# Mutating an antibody Fv against a mycobacterial chagasin-domain protein

The target is a proteinase inhibitor I42 chagasin domain-containing protein from Mycobacteriaceae, or possibly one domain of it. The site spans several strands, neighbouring loops and a short helical stretch, mixing charged side chains with exposed hydrophobic ones.

Target sequence: MALSLTERDDGRRIDVRVGDTIELRLPENAPAGYRWGVDSLDERLLELTETYGDYPGATGSAGVACFQLRVRAPGESVLRLDYRRSWEGDAGVLTRFSVEIAASSE

Starting Fv: VH: EVQLVQSGAEVKKPGSSVKVSCKASGYIFTLYDIHWVRQAPGQGLEWIGEIDPLKDKTNYNQKFKDRATLTVDKSTSTAYMELSSLRSEDTAVYYCARNLGTLILGLTLGIWGQGTLVTVSS VL: DIQMTQSPSSVSASVGDRVTITCKASQGISNGLAWYQQKPGKSPKLLIYAANNLASGVPSRFSDSGSGTDFTLTISSLQPEDFATYFCQQALSLPLTFGGGTKVEIK

This is the structural model for those sequences.
């Protein structure tokens, strides 16, 4: 199954199965230097397969950061991303996205 | 519903320590930070510190860093604040509070405990 | 640290009055401002977050204007349940800092 997550899923428990794919789409203000990056991902349960930006290019248009994941194993873990300026590390974290991933086997 | 329920009022002597508990319910405890704020009688609000339960990471107001200790017990969804070397000036109501959400300007305190009065007197 | 200066420290008003409370940050905080209401013996209650968003269940008579450093909380028509102390808070960076409070009293 393919699941689609957005910022509206923040703070939720997400039930998935091994073999599912997840597309996470988060609004991003790239001109201001802010980027989404992975803060917590359990590599036993989840594989990050692709990251890319979806930017329409118009002044005043929101960009979207996209993260593709595949569920590899059963278990529970927190998936957390930080929204920060890429050069500032932890001191530059503006906000976060967090969900609890609950993966079951078939 | 999201709730933070704190331990009861305490009366302490100068030089002692106090440990206040904050039991969280109605949400996934590791997804949000817990902040501690105090208010002396008739006074404003003063931030003590925060704890990130996922990383077990703390940040303290410089004023309190040598006396305050913030901890969590994830198995019971409970946060703790310990304040040592108590003085009369530490008499205050102590609040725990949770941030509103991770994608809303994330240092806004959306949910507050009922407060715990700590009285320090001889 | 970002200092928050709130004024006035108190205001006497009657039911139906328009009440304004100002809050000034020592440096730019964008829209990173929150307002809290506190009644005697109670914990603070979030009224407004991210400068211009009403928290759930907060009446529309409460509003905020401003950005950057200067913010104003307005109660458009004061009600009996609005007599309380109000605090602003910058929510942008640690340490969290609060305004000194404004007590709204019955005239």
């Amino acid at each position: 199954m393919a699941l689609s997550l957005t910022e509206r899923d923040d703070g939720r428990r997400i039930d998935v199965r091994v073999g599912d794919t997840i597309e996470l789409r988060l609004p991003e203000n790239a001109p201001a230097g802010y980027r989404w990056g992975v803060d917590s991902l359990d590599e036993r349960l989840l594989e990050l397969t692709e990251t890319y930006g979806d930017y329409p290019g118009a002044t005043g248009s929101a960009g979207v950061a996209c993260f593709q994941l595949r569920v590899r194993a059963p278990g529970e873990s927190v998936l957390r991303l930080d929204y920060r300026r890429s050069w500032e590390g932890d001191a530059g974290v503006l906000t976060r996205f967090s969900v609890e991933i609950a993966a079951s086997s078939e | 519903e999201v709730q933070l329920v704190q331990s009861g009022a305490e009366v302490k002597k100068p030089g002692s320590s106090v440990k206040v508990s904050c039991k969280a319910s109605g949400y996934i405890f590791t997804l949000y930070d817990i902040h501690w704020v105090r208010q002396a009688p008739g006074q404003g609000l003063e931030w003590i510190g925060e704890i990130d339960p996922l990383k077990d990471k703390t940040n303290y107001n410089q004023k309190f860093k040598d006396r305050a200790t913030l901890t969590v017990d994830k198995s019971t969804s409970t946060a703790y604040m310990e304040l040592s070397s108590l003085r009369s000036e530490d008499t205050a109501v102590y609040y725990c509070a949770r941030n509103l959400g991770t994608l809303i300007l994330g240092l806004t305190l959306g949910i507050w405990g009922q407060g715990t009065l700590v009285t320090v007197s001889s | 640290d970002i200092q928050m200066t709130q004024s006035p420290s108190s205001v006497s008003a009657s039911v139906g009055d328009r009440v304004t409370i100002t809050c000034k940050a020592s440096q730019g905080i964008s829209n990173g401002l929150a307002w809290y209401q506190q009644k005697p013996g109670k914990s603070p209650k979030l009224l407004i977050y991210a400068a211009n968003n009403l928290a759930s269940g907060v009446p529309s008579r409460f509003s905020d204007s401003g950005s950057g450093t200067d913010f104003t909380l307005t109660i458009s028509s004061l009600q009996p349940e609005d007599f309380a102390t109000y605090f602003c808070q910058q929510a942008l960076s640690l340490p969290l800092t609060f305004g000194g409070g404004t007590k709204v009293e019955i005239k």

Binder residues are marked HC (heavy chain) or LC (light chain), and unmarked residues belong to the target. Numbering is sequential along each chain. Every structure and every effect on binding here is a computational prediction, not a measurement. Each variant is built from and compared with the parent, the best design so far.

## The heavy-chain loops

Is the HC I28R/T102Y/L103W variant predicted to bind the target more strongly? No, it is predicted to bind far more weakly. In the parent, HC I28 rests against R13 and E100, HC T102 hydrogen-bonds with D10, T95 and R96, and HC L103 nestles among E7, D10, W36 and F97. The variant cannot be placed reliably on the target. Two large aromatics may crowd CDR-H3, and the new arginine may repel R13, but their effects cannot be separated.

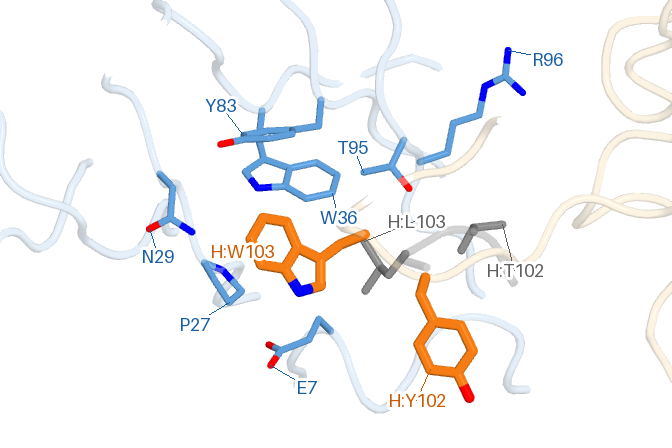
HC T102Y/L103W is shown with E7, W36, T95 and R96, with old side chains gray, new ones orange and target residues blue. These views use one predicted model apiece and draw its polar contacts as dashes; the text follows the consensus of the predictions, so the two can differ.

How does HC D33S/D52M/G101N alter the way the binder recognises the target? Predicted recognition worsens sharply. The parent's HC D33 and HC D52 form salt bridges with R96 and R80 respectively, while HC G101 only grazes D10. No dependable complex emerges, plausibly because both arginines lose their acidic partners.

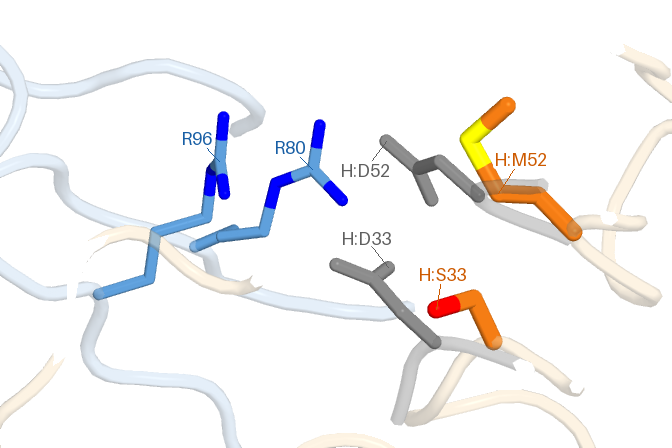
HC D33S/D52M is shown with R80 and R96.

Consider HC D52I/K55H. Does it raise, lower or preserve binding? It lowers predicted binding. Isoleucine gives up the salt bridge to R80. Histidine still hydrogen-bonds with D39, but lacks the lysine's salt bridge to it. HC D33 picks up R80 and HC E50 picks up R96, yet these new charge pairs apparently do not compensate.

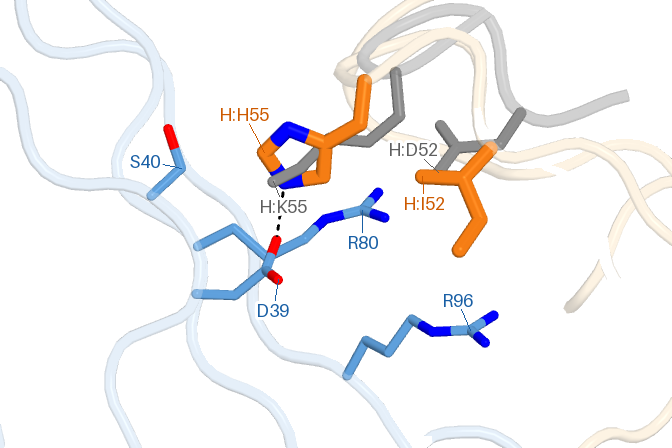
HC D52I/K55H is shown with D39, S40, R80 and R96.

True or false: HC L103T would cost the binder some of its binding. False; predicted binding is about the same, and the parent stays. The leucine's packing against E7, D10, W36 and F97 gives way to a backbone hydrogen bond with T95, suggesting that a large hydrophobic side chain is dispensable here.

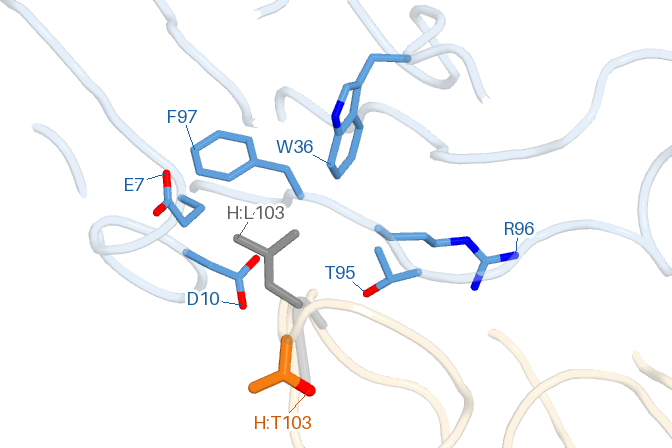
HC L103T is shown with E7, D10, W36, T95 and F97.

Is HC D33R/D52S expected to strengthen binding? No, the expected binding is much weaker. The aspartates that paired with R96 and R80 are both gone, and the variant's position is uncertain. An arginine facing R96 could also turn attraction into repulsion.

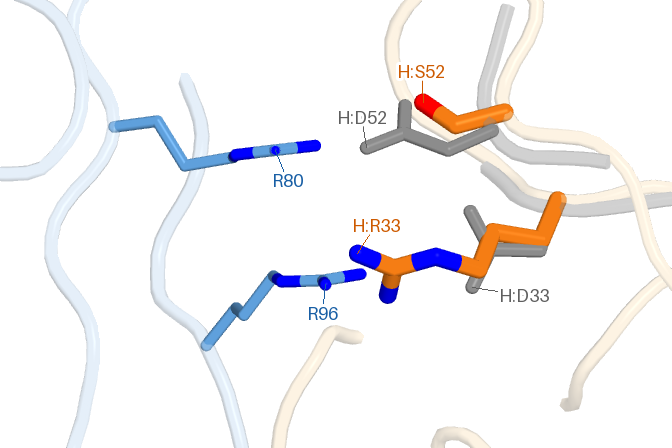
HC D33R/D52S is overlaid on the parent's pose beside R80 and R96.

How does HC D52E alter recognition? Modelled recognition worsens. Glutamate keeps the salt bridge to R80 and adds one to R96, but HC K55 loses its hydrogen bond to the backbone of D39. The longer side chain may disturb the fit of CDR-H2, so matching the charge seems insufficient.

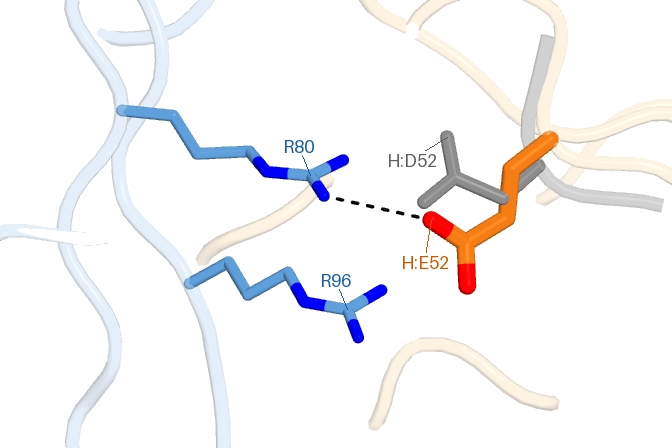
HC D52E is shown with R80 and R96.

Consider HC Y32H. Does binding rise, fall or hold? It is predicted to hold, and the mutation is not carried forward. Tyrosine only brushes G11, and histidine makes no lasting contact. HC T102 also loses some hydrogen bonding to D10 and R96 and its packing against R96, with little apparent cost.

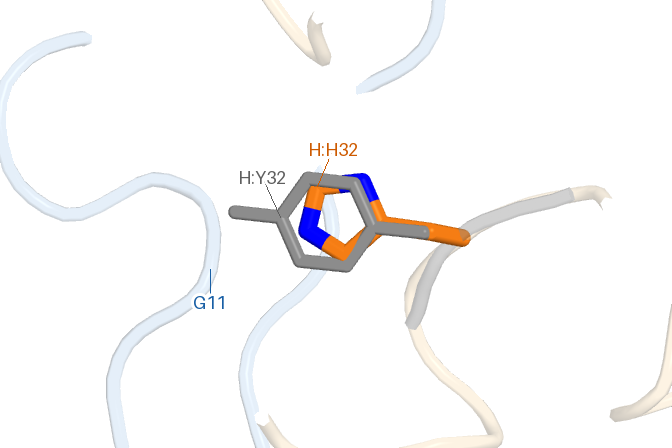
HC Y32H is shown with G11.

True or false: HC N99S would weaken binding. True, and the predicted loss is large. Neither side chain holds a contact with the target, so direct interactions do not explain it. Further along the loop, HC T102 loses packing and a backbone hydrogen bond with R96, and HC L103 leaves D10, hinting that HC position 99 influences the shape of CDR-H3.

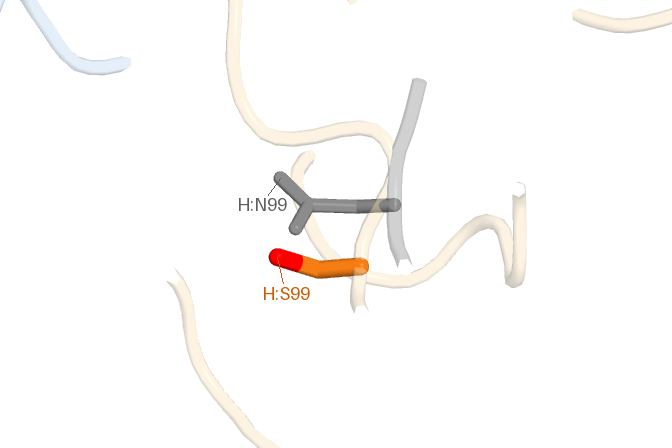
HC N99S is shown with no target residue near enough to draw.

Is HC L31N/D33M/L103I predicted to bind more strongly? No, its computed binding is far weaker, with no well-defined pose. In the parent, HC L31 lies against G11, V78, S98 and V99, a patch that probably suits leucine better than polar asparagine. Methionine cannot replace the HC D33 salt bridge to R96. Since HC position 103 tolerates threonine, the other two mutations are the likelier causes.

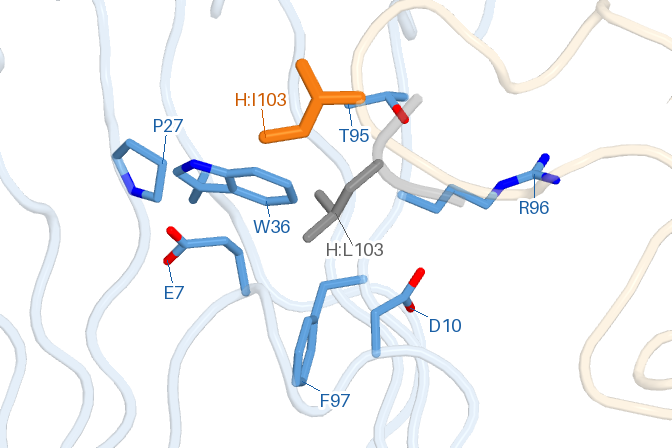
HC L103I is overlaid on the parent's pose near E7, D10, W36 and F97.

How does HC D52Y/K57L change recognition of the target? Predicted recognition deteriorates greatly, and the binding arrangement is unresolved. The mutations remove two complementary charges, HC D52 opposite R80 and HC K57 opposite D90. Neutral, largely hydrophobic replacements seem poorly matched to this charged surface.

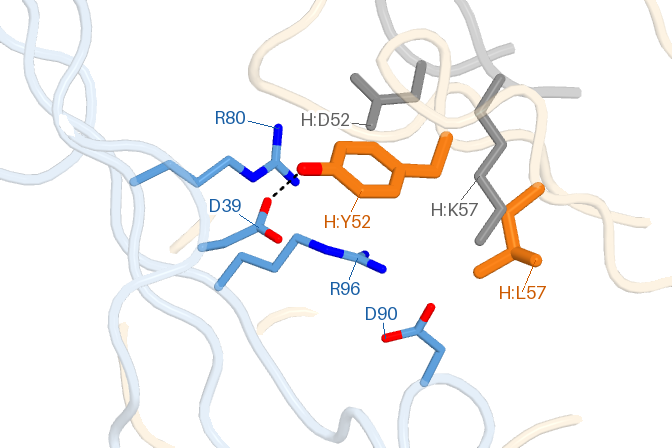
HC D52Y/K57L is shown with D39, R80, D90 and R96.

Consider HC I28K/L54Q/K55H. Does it raise, lower or preserve binding? It lowers modelled binding severely and leaves no trustworthy pose. Lysine brings positive charge to a position beside R13, glutamine replaces a leucine lying against V78 and R80, and histidine replaces the charged partner of D39. Any of these could contribute.

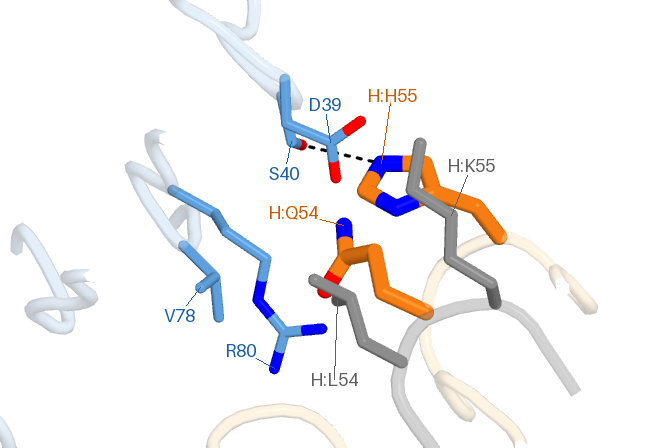
HC L54Q/K55H is shown with D39, S40, V78 and R80.

## The light-chain loops and their heavy-chain partners

True or false: HC L54I/T102N with LC L92D would cost some binding. True, binding is predicted to fall. HC I54 preserves the contacts with V78 and R80. HC N102 keeps the backbone hydrogen bond to T95 but loses the hydrogen bonds to D10 and R96, and HC L103 slips off D10 and F97. LC D92 gives up a glancing contact with L94. Most of the disturbance is in CDR-H3, though no mutation is isolated.

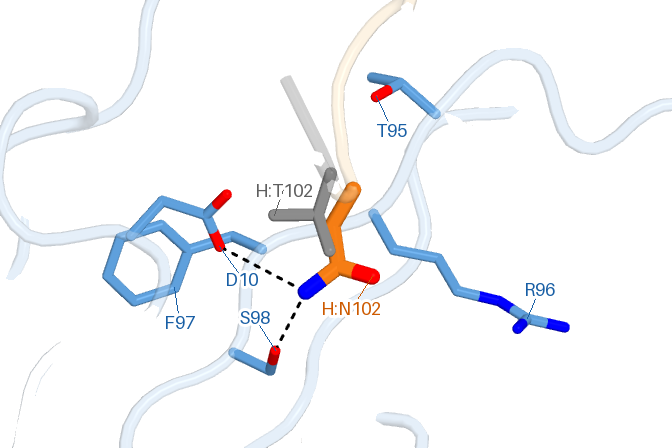
HC T102N is shown with D10, T95, R96 and F97.

Is HC T30R with LC S30D predicted to bind more strongly? Yes, its predicted binding is stronger, and it becomes the parent. Where threonine only skims V78, HC R30 packs against it and forms a salt bridge with E100. LC D30 pairs with R85 from a position that had no stable contact. Engaging these two charges probably outweighs the loss of HC L103 packing against D10 and F97, and of the backbone hydrogen bond between HC T102 and R96. Each mutation's share is unknown.

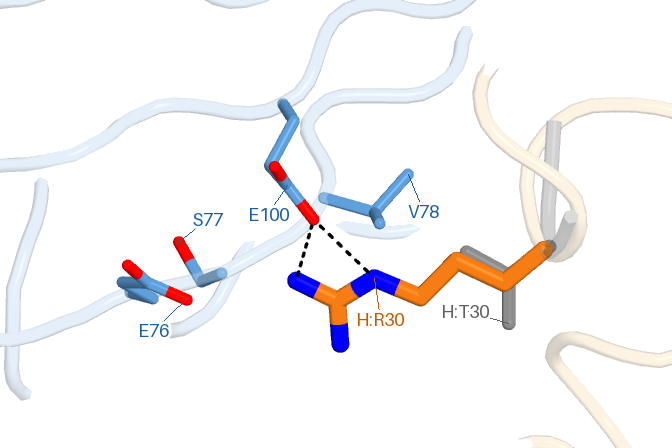
HC T30R is shown with E76, S77, V78 and E100.

How does HC I28Q/R30N alter recognition? Computed recognition becomes much worse. HC I28 lies against R12, R13 and E100 in the parent, whereas glutamine scarcely reaches E100. Asparagine loses both the V78 packing and the E100 salt bridge. HC L31 also leaves V99 and HC Y32 leaves G11, which suggests a wider loosening of CDR-H1.

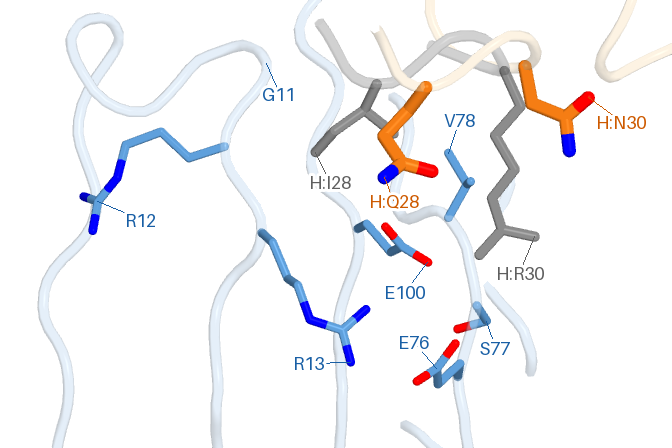
HC I28Q/R30N is shown with R12, R13, V78 and E100.

Consider HC L103P/I104Q with LC S93K. Does binding rise, fall or hold? It is predicted to rise, and all three mutations join the parent. Their own contacts explain little: proline touches E7 more lightly than leucine, HC Q104 keeps the backbone hydrogen bond to T95, and LC K93, like serine, only grazes A91. However, HC T102 gains packing against E7 and W36 and recovers its backbone hydrogen bond with R96. Proline restricts backbone motion and may help seat the loop, but it is not tested alone.

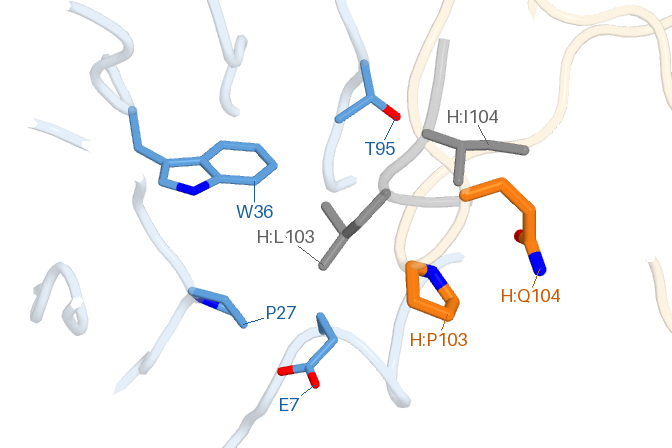
HC L103P/I104Q is shown with E7, P27, W36 and T95.

## Around CDR-H1 and CDR-H3

True or false: HC Y32L/T102V would sacrifice some binding. True, the modelled loss is large. In this parent, HC Y32 hydrogen-bonds with D10 and rests on G11, while leucine makes only faint contact with D10. Valine loses the hydrogen bonds from HC T102 to the backbones of E7 and R96, along with close packing against E7 and W36. Both mutations remove a hydroxyl, which may matter beside this polar patch.

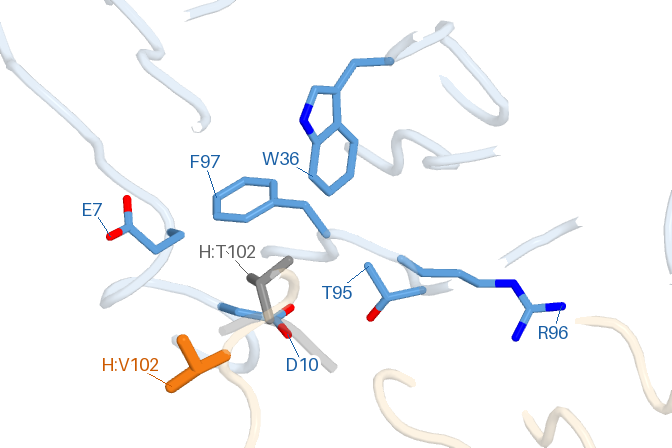
HC T102V is shown with E7, D10, W36 and R96.

Is HC R30I/L105V with LC D30P expected to bind more strongly? No, it is expected to bind more weakly. HC I30 still covers V78 but cannot pair with E100, and LC P30 loses R85. HC V105 lies against L94 instead of the leucine's Y83 and T95, and HC T102 loses its hydrogen bond to E7. The missing salt bridges are a plausible cause, although the CDR-H3 changes may contribute.

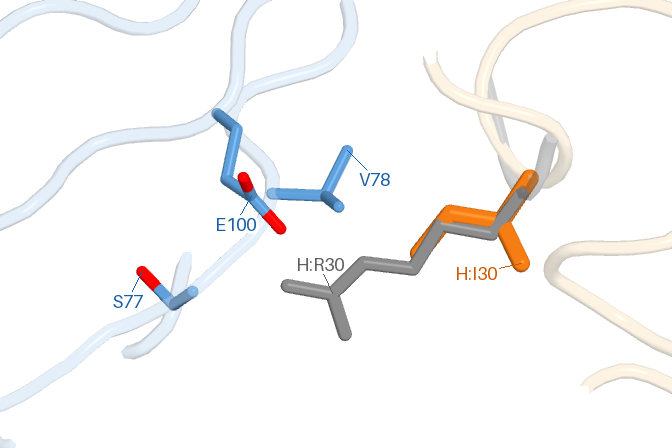
HC R30I is shown with S77, V78 and E100.

How does HC N99R alter the way the binder recognises the target? Predicted recognition improves, and the mutation is kept. Asparagine makes no persistent contact, whereas arginine packs against R96. Arginines can stack despite their like charges, and the HC D33 salt bridge to R96 may soften the repulsion. The added reach appears to outweigh HC T102 losing its W36 packing and its backbone hydrogen bond with R96.

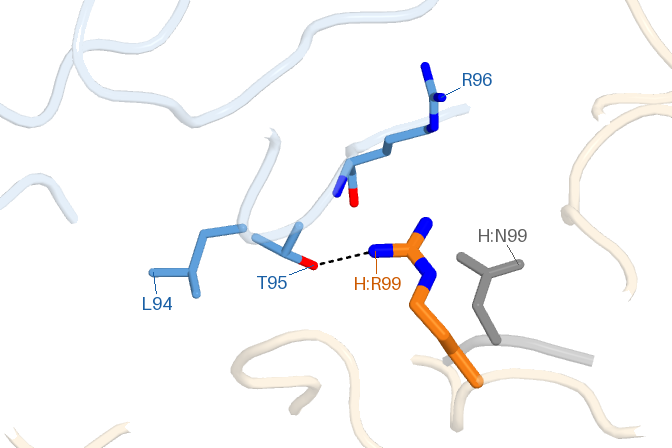
HC N99R is shown with L94, T95 and R96.

## The whole interface

The best design combines HC T30R/N99R/L103P/I104Q with LC S30D/S93K. It is predicted to bind far better than the starting Fv, and its interface is modelled with confidence.

Final Fv: VH: EVQLVQSGAEVKKPGSSVKVSCKASGYIFRLYDIHWVRQAPGQGLEWIGEIDPLKDKTNYNQKFKDRATLTVDKSTSTAYMELSSLRSEDTAVYYCARRLGTPQLGLTLGIWGQGTLVTVSS VL: DIQMTQSPSSVSASVGDRVTITCKASQGIDNGLAWYQQKPGKSPKLLIYAANNLASGVPSRFSDSGSGTDFTLTISSLQPEDFATYFCQQALKLPLTFGGGTKVEIK

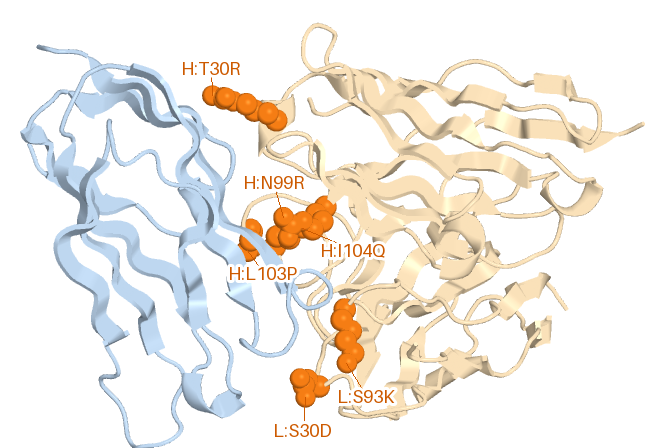
The final complex is shown with the target pale blue, the binder pale orange and side chains that differ from the start as orange spheres.

The predictions favor a binder that complements the target's charges: aspartates at HC 33 and HC 52 for R96 and R80, and lysines at HC 55 and HC 57 for D39 and D90. They also favor HC R30 opposite E100 together with LC D30 opposite R85. Hydrophobic HC I28, HC L31 and HC L54 supply packing around R13, V78 and V99. Most of this evidence comes from combined mutations, so individual contributions remain uncertain.

In CDR-H3, the predictions favor a long arginine at HC 99 against R96 and a compact threonine at HC 102, which finally rests against E7 and R8. HC 103 needs no bulky side chain. HC Y32 hydrogen-bonds with D10, although histidine is tolerated there in the starting design. Backbone hydrogen bonds join HC G106 to the target's L94, and LC L94 to A91.

The predictions argue against removing the paired charges, making the hydrophobic contacts polar, or replacing HC T102. Even conservative mutations need care, since both lengthening HC D52 to glutamate and shortening HC N99 to serine reduce predicted binding.